# Tuning a nanobody against a SnoaL-like protein

The target is a SnoaL-like domain-containing protein from Hymenobacter.

Target sequence: MNTPTALLAPVSPPSSDPLAQTARRVFQHLLLGFQTADLAAVLACFTEDATIEYPYAPQIGSATRLDGKPAIGQYLQHALQGMPTLIFSQLHFAHDVAQGIHWAEVHCEAPVPGTDRTYRQDYVMRFELRGEQIRHHREYWNQLAAREAFGGPEEARQLFTPTAPTL

The site combines helix residues such as F34, Y75 and H78, strand residues such as Y123 and E139, and loop residues such as M83, W141 and F150. Much of it is hydrophobic or aromatic.

Starting nanobody: QVQLVESGGGLVQPGGSLRLSCAASGFTFSKAVVSWVRQAPGEGFEWVSSINKNGDTLDGDSAKGRFTTSRDDAKNTLYLQMSNLQPEDTGVYYCATSFLISLFYFYYSWGQGTQVTVSS

Folding the sequences together gives this model.
């Protein structure tokens, strides 16, 4: 029987490199923090000056990136209170230990609250560490998966319609 | 089906006030994070504020000191009280409930919006 924690085990072969081992452990702790909605556990994964980027986000809202642990904490205080149960699986890693750059692919499923829809996503994430904490985190996702889960044309227009140039 | 219907927009002079409302249905409003998002003419969308199930708010720079976000879970209604409005606040205001897109990024399901125009 597979539990959510058992699904966090990587499907990638083990690494003998200590930096890669650390990166895997830190990222698995990050995912577990989200699965359990544990704000303190998620925040503990980040350095005080950590940055988070999402290059595929359309320019909506004021937050196109998060700079610093205080901003990350403020985001999470609102998000985790209403966050659905996340189930991660199919965790794959790739490491450039010489440059200190680590990549992960991971599948996620979550019910869409108040509907019969399930959000299904395949993330690609890039991260860099300082010690045993993440200093930089970058997330990529499938925009069409978001459209299928969350919305009709108004939401899709937000995600996929170019905004007017602001030259 | 998620439905969000904004109302309360209109024409107001600089320095004036408006109260926007958002009627929600098709989801468990009392457990959701709900937000205000706006779009100025010719601009992208700007997040204005969010409020979680416990009533805690997180405000964007445009809302700080001038706008107050609240919710009435018995009426499934989100509110935005705006004061000291300026021409830069002109735009369409949308009510939204947030959905996870990335671990650190939420997308909103939102309504048709209500027009706010600040002009002398």
């Amino acid at each position: 029987m597979n539990t959510p924690t058992a699904l966090l085990a990587p499907v990638s072969p083990p690494s003998s490199d200590p930096l890669a081992q650390t990166a895997r452990r830190v990222f698995q702790h990050l995912l577990l923090g989200f699965q359990t909605a544990d704000l303190a556990a998620v925040l503990a994964c980040f350095t005080e000056d950590a940055t988070i980027e999402y290059p595929y986000a359309p320019q909506i809202g004021s937050a196109t990136r998060l700079d610093g642990k205080p901003a990350i904490g403020q985001y999470l205080q609102h998000a985790l209170q209403g966050m659905p149960t996340l189930i991660f699986s199919q965790l794959h890693f790739a490491h450039d230990v010489a440059q200190g750059i680590h990549w992960a692919e991971v599948h996620c499923e979550a019910p869409v609250p108040g509907t019969d829809r399930t959000y299904r996503q395949d993330y690609v994430m890039r991260f860099e560490l300082r010690g045993e904490q993440i200093r930089h985190h970058r997330e990529y996702w499938n925009q069409l998966a978001a459209r299928e889960a969350f919305g009709g044309p108004e939401e899709a227009r937000q995600l996929f319609t170019p905004t007017a140039p602001t030259l | 089906q998620v439905q969000l219907v904004e109302s309360g927009g209109g024409l107001v002079q600089p320095g004036g006030s408006l109260r926007l409302s958002c009627a929600a249905s098709g989801f468990t409003f009392s457990k959701a994070v709900v937000s205000w998002v706006r779009q100025a003419p010719g601009e992208g969308f700007e997040w204005v504020s969010s409020i979680n199930k416990n009533g805690d708010t997180l405000d964007g720079d445009s809302a700080k000191g001038r706008f107050t976000t609240s919710r009435d879970d018995a009426k499934n209604t989100l509110y935005l009280q705006m004061s000291n409005l300026q021409p830069e606040d002109t735009g369409v205001y949308y009510c939204a409930t947030s959905f996870l897109i990335s671990l650190f990024y939420f997308y909103y399901s939102w309504g048709q919006g209500t027009q706010v125009t600040v002009s002398s």

Both chains are numbered sequentially, without an antibody scheme. Every structure and outcome here is a computational prediction, with no assay behind it. The starting design, our initial lead, has no reliably modelled placement on the target.

## 1. Positions 103 and 104

This variant swaps L to I at position 103 and F to Y at position 104, both in CDR3 and without known contacts. The predicted result is a loss in binding relative to the current lead. Neither design docks convincingly, so contacts cannot explain it.

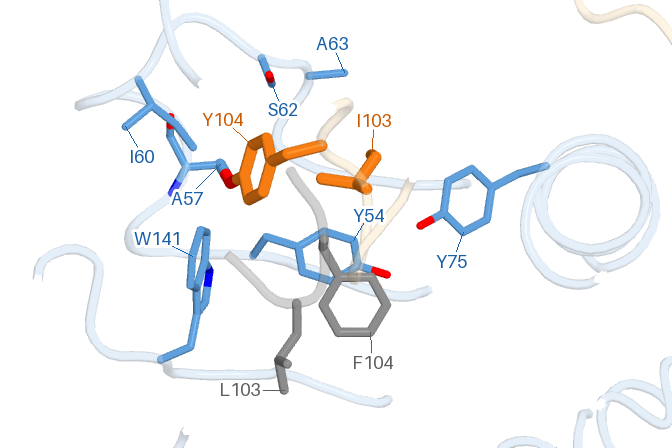
L103I and F104Y near target Y54, Y75 and W141, with old side chains gray, new ones orange and target residues blue. Throughout, dashed lines are the polar contacts of just the one model drawn; the text follows the consensus of the predictions, so the two can differ.

## 2. Positions 50 and 109

Next come S to Y at position 50 in CDR2 and S to N at position 109 in CDR3. Neither serine has an established partner. Introduced into the current lead, the pair produces a predicted loss in binding. The placement stays uncertain, and so does the cause.

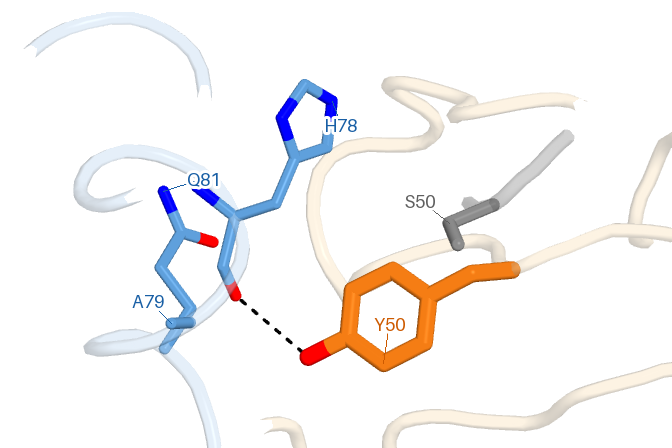
S50Y near target H78, A79 and Q81.

## 3. Positions 99 and 105

Two CDR3 aromatics with no assignable contacts change: F to Y at position 99 and Y to G at position 105. Binding is expected to decrease. Again there is no dependable interface to interpret, and the starting design remains the lead.

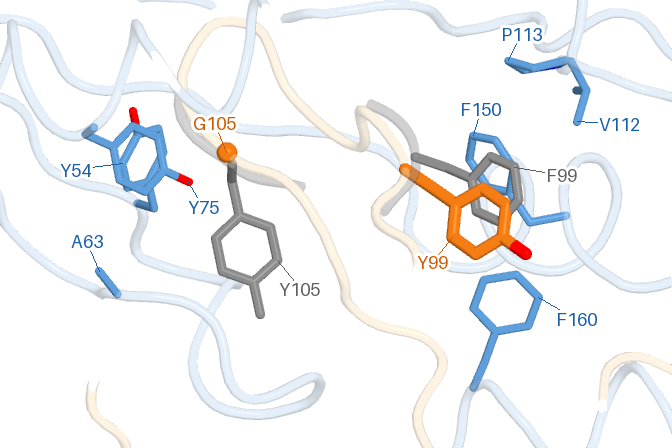
F99Y and Y105G near target Y54, Y75, V112 and F150.

## 4. Positions 99 and 106

Here the swaps are F to W at position 99 and F to L at position 106, CDR3 residues with no defined contacts so far. The result is a large predicted gain in binding, and this variant becomes the current lead.

The nanobody now has a credible placement. Its W99 rests against target V112, F150 and L159, and its L106 against target Y75 and A79. The broader tryptophan ring may cover a hydrophobic patch better, and leucine may fit more easily beside the helix, but their contributions cannot be separated.

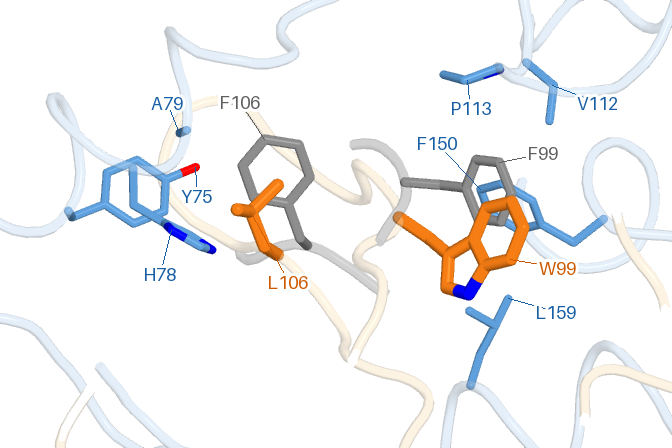
F99W and F106L near target Y75, A79, V112, F150 and L159.

## 5. Position 103

The swap is L to P at position 103. This leucine nestles among target F34, F88 and M125, while its backbone hydrogen-bonds to target Y75 and E139. Proline produces a large predicted loss in binding.

The variant no longer docks reliably. Proline has no backbone NH to donate, constrains the loop and reaches less far than leucine, any of which could matter here.

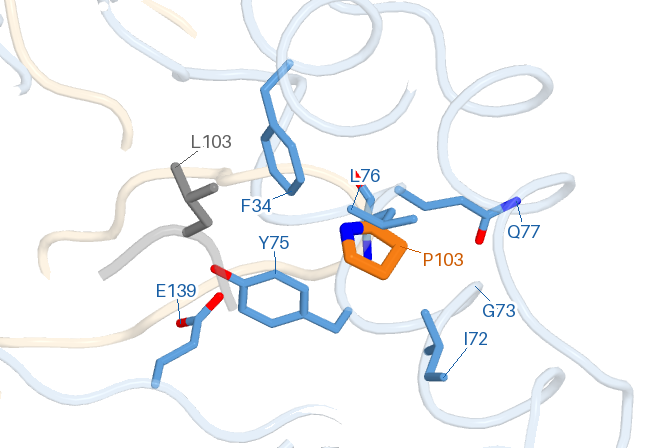
L103P near target F34, Y75 and E139.

## 6. Position 104

This variant changes F to I at position 104. The phenylalanine sits in a pocket including target F34, F46, I52, Y75 and H137, with a backbone hydrogen bond to target E139. Binding is expected to fall sharply.

No clear placement survives. Isoleucine is still hydrophobic, so the pocket probably needs the size and flat shape of the ring.

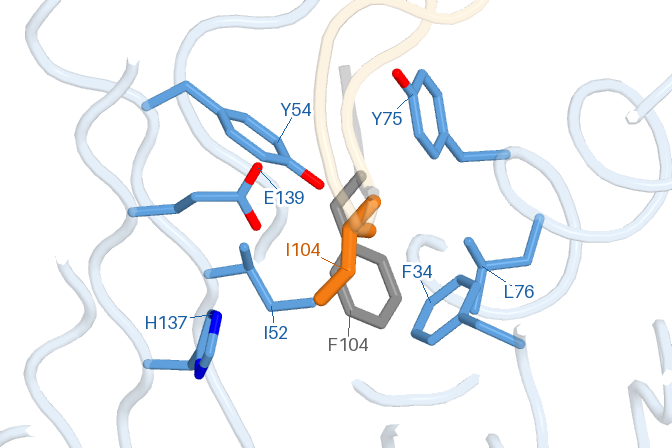
F104I near target F34, I52, Y75 and H137.

## 7. Positions 52 and 102

The swaps are N to A at position 52 in CDR2 and S to I at position 102 in CDR3. The asparagine grazes target Q81, while the serine hydrogen-bonds to target E139 and lies against target W141. The predicted result is far weaker binding than the current lead's.

The docking becomes uncertain. Replacing a small hydroxyl with a greasy branch beside a glutamate is a plausible cause, though the alanine may contribute.

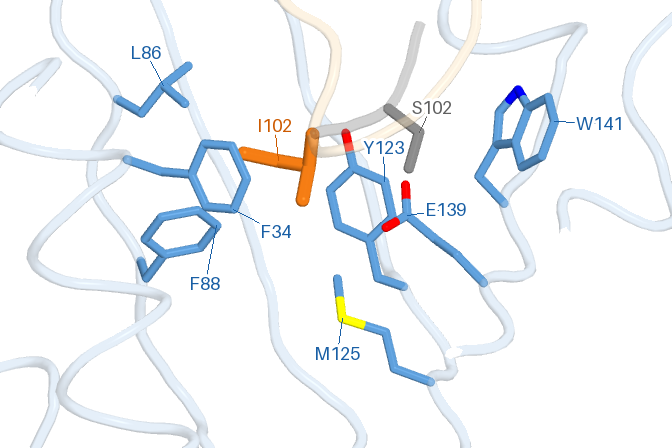
S102I near target Y123, E139 and W141.

## 8. Position 33

In CDR1, the swap is V to Y at position 33, where valine touches target Q81 and G82. It produces a large predicted gain in binding, and the variant takes over as lead.

The tyrosine lies against target H78 and Q81 and hydrogen-bonds to H78, so its reach and polar tip likely both help. The nanobody also shifts. Its T28 trades packing against target G114 for contact and a backbone hydrogen bond with target P113. Its K31 meets target M83, while its L58 eases away from target Q77 and Q81.

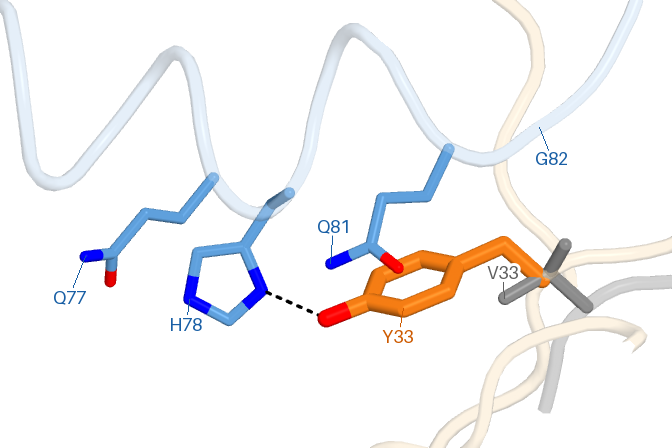
V33Y near target H78, Q81 and G82.

## 9. Positions 100 and 107

Two CDR3 residues change: L to N at position 100 and Y to E at position 107. The leucine touches target L86 and pairs its backbone with that of target M83, and the tyrosine leans on target R147 and F150. Binding is expected to decrease greatly.

The variant has no trustworthy placement. Glutamate could in principle pair with the arginine, but both swaps remove hydrophobic surface, which probably matters more.

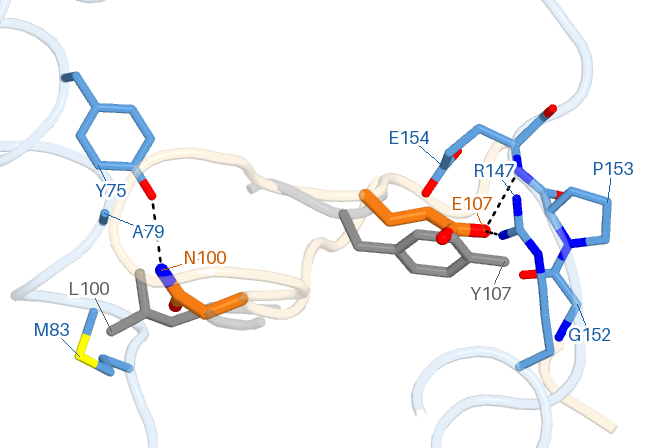
L100N and Y107E near target M83 and R147.

## 10. Positions 104 and 109

This variant combines F to M at position 104 with S to D at position 109. The phenylalanine fills its aromatic pocket, and the serine only brushes target F150. The outcome is a large predicted loss relative to the current lead.

The nanobody docks differently. Its M104 lies outside the pocket, against target P58, W141 and A146, and its D109 has no steady partner. Flexible methionine may anchor the loop poorly, although the added charge could also play a part.

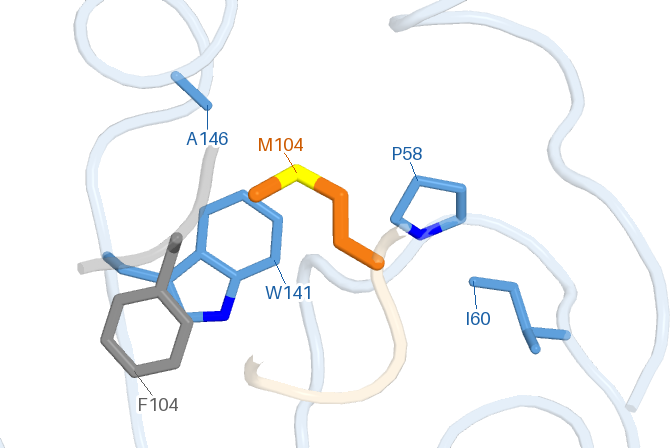
F104M near target P58, W141 and A146.

## 11. Positions 99 and 104

Next are W to F at position 99 and F to L at position 104. The tryptophan spans target M83, P84, V112 and F150, and the phenylalanine occupies the pocket by target F34 and Y75. Together the swaps produce a steep predicted drop in binding.

The placement becomes unreliable. Both side chains shrink, so lost packing is a likely cause, but neither can be blamed alone.

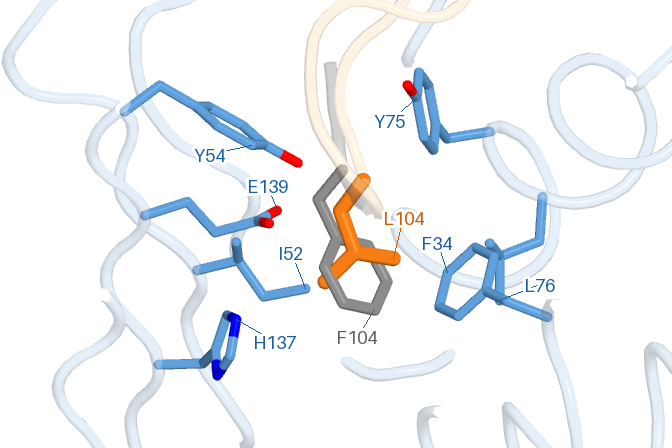
F104L near target F34, I52, Y75 and H137.

## 12. Positions 102 and 107

The swaps are S to D at position 102 and Y to I at position 107. The serine sits against target Y123 and W141 and hydrogen-bonds to target E139, while the tyrosine contacts target R147 and F150. Binding is expected to weaken greatly.

In a different docking arrangement, the binder's D102 hydrogen-bonds to target Y123 and, through its backbone, Y75, but sits close to the negative E139. The binder's I107 touches target F150 and F160 and bonds to the G151 backbone. Charge repulsion, and perhaps the missing ring, may outweigh these new contacts.

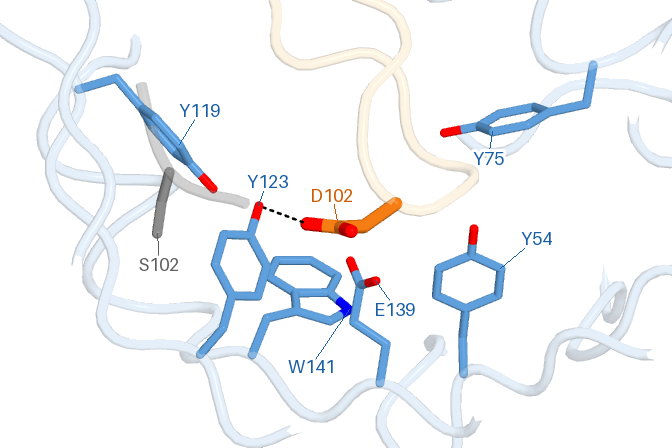
S102D near target Y75, Y123, E139 and W141.

## 13. Position 27

This swap is F to R at position 27 in CDR1, where the ring only skims target M83, P113, G114 and T115. The predicted result is a large loss in binding.

The nanobody sits differently, and the arginine finds no lasting partner. Such light contacts hardly explain the drop. Phenylalanine here often supports the fold of CDR1, which may be its role.

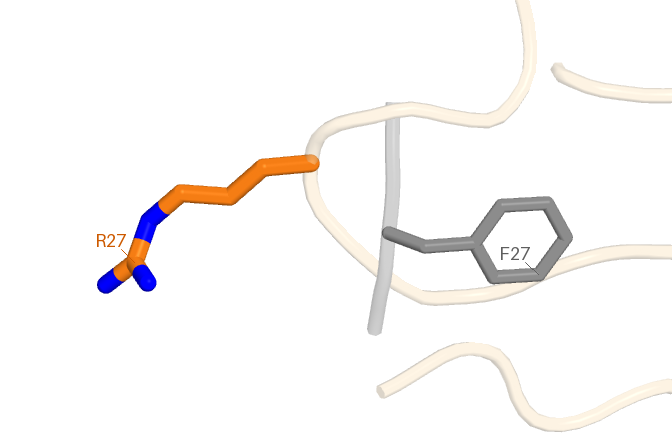
F27R, with no target residue close enough to be drawn.

## 14. Positions 26 and 58

This variant changes G to A at position 26 in CDR1 and L to Y at position 58 in CDR2. The glycine is in faint contact with target G114 and T115, and the leucine with target Q77 and H78. The pair produces a large predicted loss in binding.

No dependable placement remains, which these marginal contacts do not explain. Alanine might strain a turn, or tyrosine might crowd the target helix.

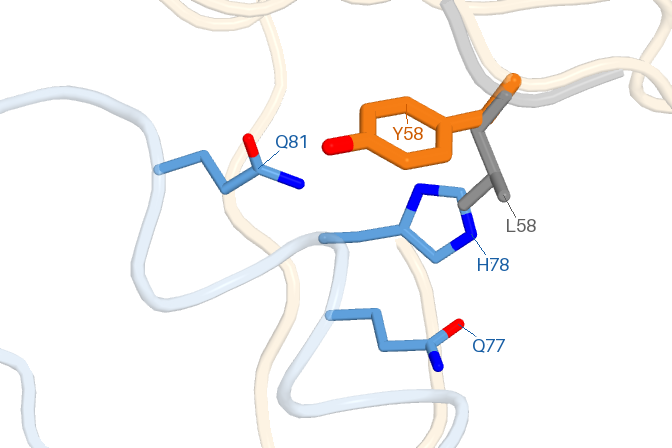
L58Y near target Q77, H78 and Q81.

## 15. Positions 27 and 102

Here F to G at position 27 accompanies S to D at position 102. The phenylalanine skirts the loop around target P113, and the serine bonds to target E139. Binding is expected to decrease sharply.

The docking changes, and the glycine makes no steady contact. The aspartate again bonds to target Y123 and Y75 while lying near E139. Repulsion and a loosened CDR1 are both plausible causes.

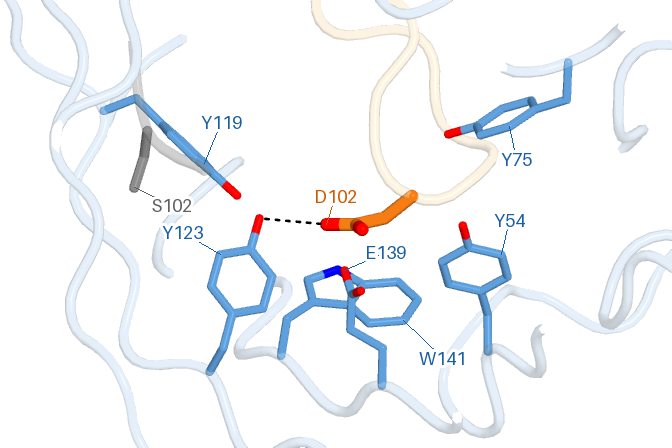
S102D near target Y75, Y123, E139 and W141.

## 16. Position 33

The swap is Y to F at position 33, removing the hydroxyl from a residue that touches target H78 and Q81 and hydrogen-bonds to H78. The result is a large predicted loss relative to the current lead.

The ring still touches both residues, but the hydrogen bond is gone. The binder's W47 also loses target H78, and its W99 loses target P84. The hydroxyl probably helps hold the wider interface in position.

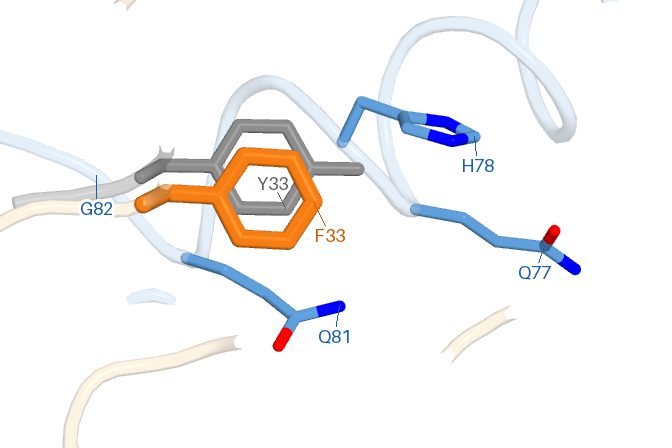
Y33F near target H78 and Q81.

## What this target wants

The best design is variant 8, predicted to bind far better than the start. It carries V to Y at position 33, F to W at position 99 and F to L at position 106.

Final nanobody: QVQLVESGGGLVQPGGSLRLSCAASGFTFSKAYVSWVRQAPGEGFEWVSSINKNGDTLDGDSAKGRFTTSRDDAKNTLYLQMSNLQPEDTGVYYCATSWLISLFYLYYSWGQGTQVTVSS

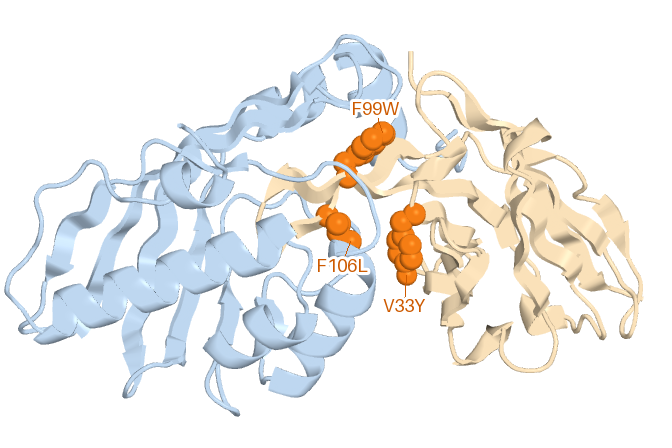
The final complex, with the target pale blue, the nanobody pale orange and side chains changed from the start as orange spheres.

The predictions favor a largely hydrophobic CDR3 running from binder position 99 to 107. At its center, F104 supplies a ring for the pocket around target F34 and Y75, and L103 supplies a greasy side chain and a backbone free to hydrogen-bond. Position 102 seems to suit a small, neutral hydroxyl beside target E139.

The binder's W99 and L106, favored as a pair, cover the patches at target V112 and F150 and at target Y75 and A79. Its L100, I101, Y105 and Y107 add packing, though none was tested alone. In CDR1, the predictions favor tyrosine at 33, with its hydrogen bond to target H78, and keeping phenylalanine at 27.

They argue against proline at 103, non-aromatic residues at 104 and, less certainly, bulk or negative charge at 102 and stripping hydrophobic surface from 100 and 107.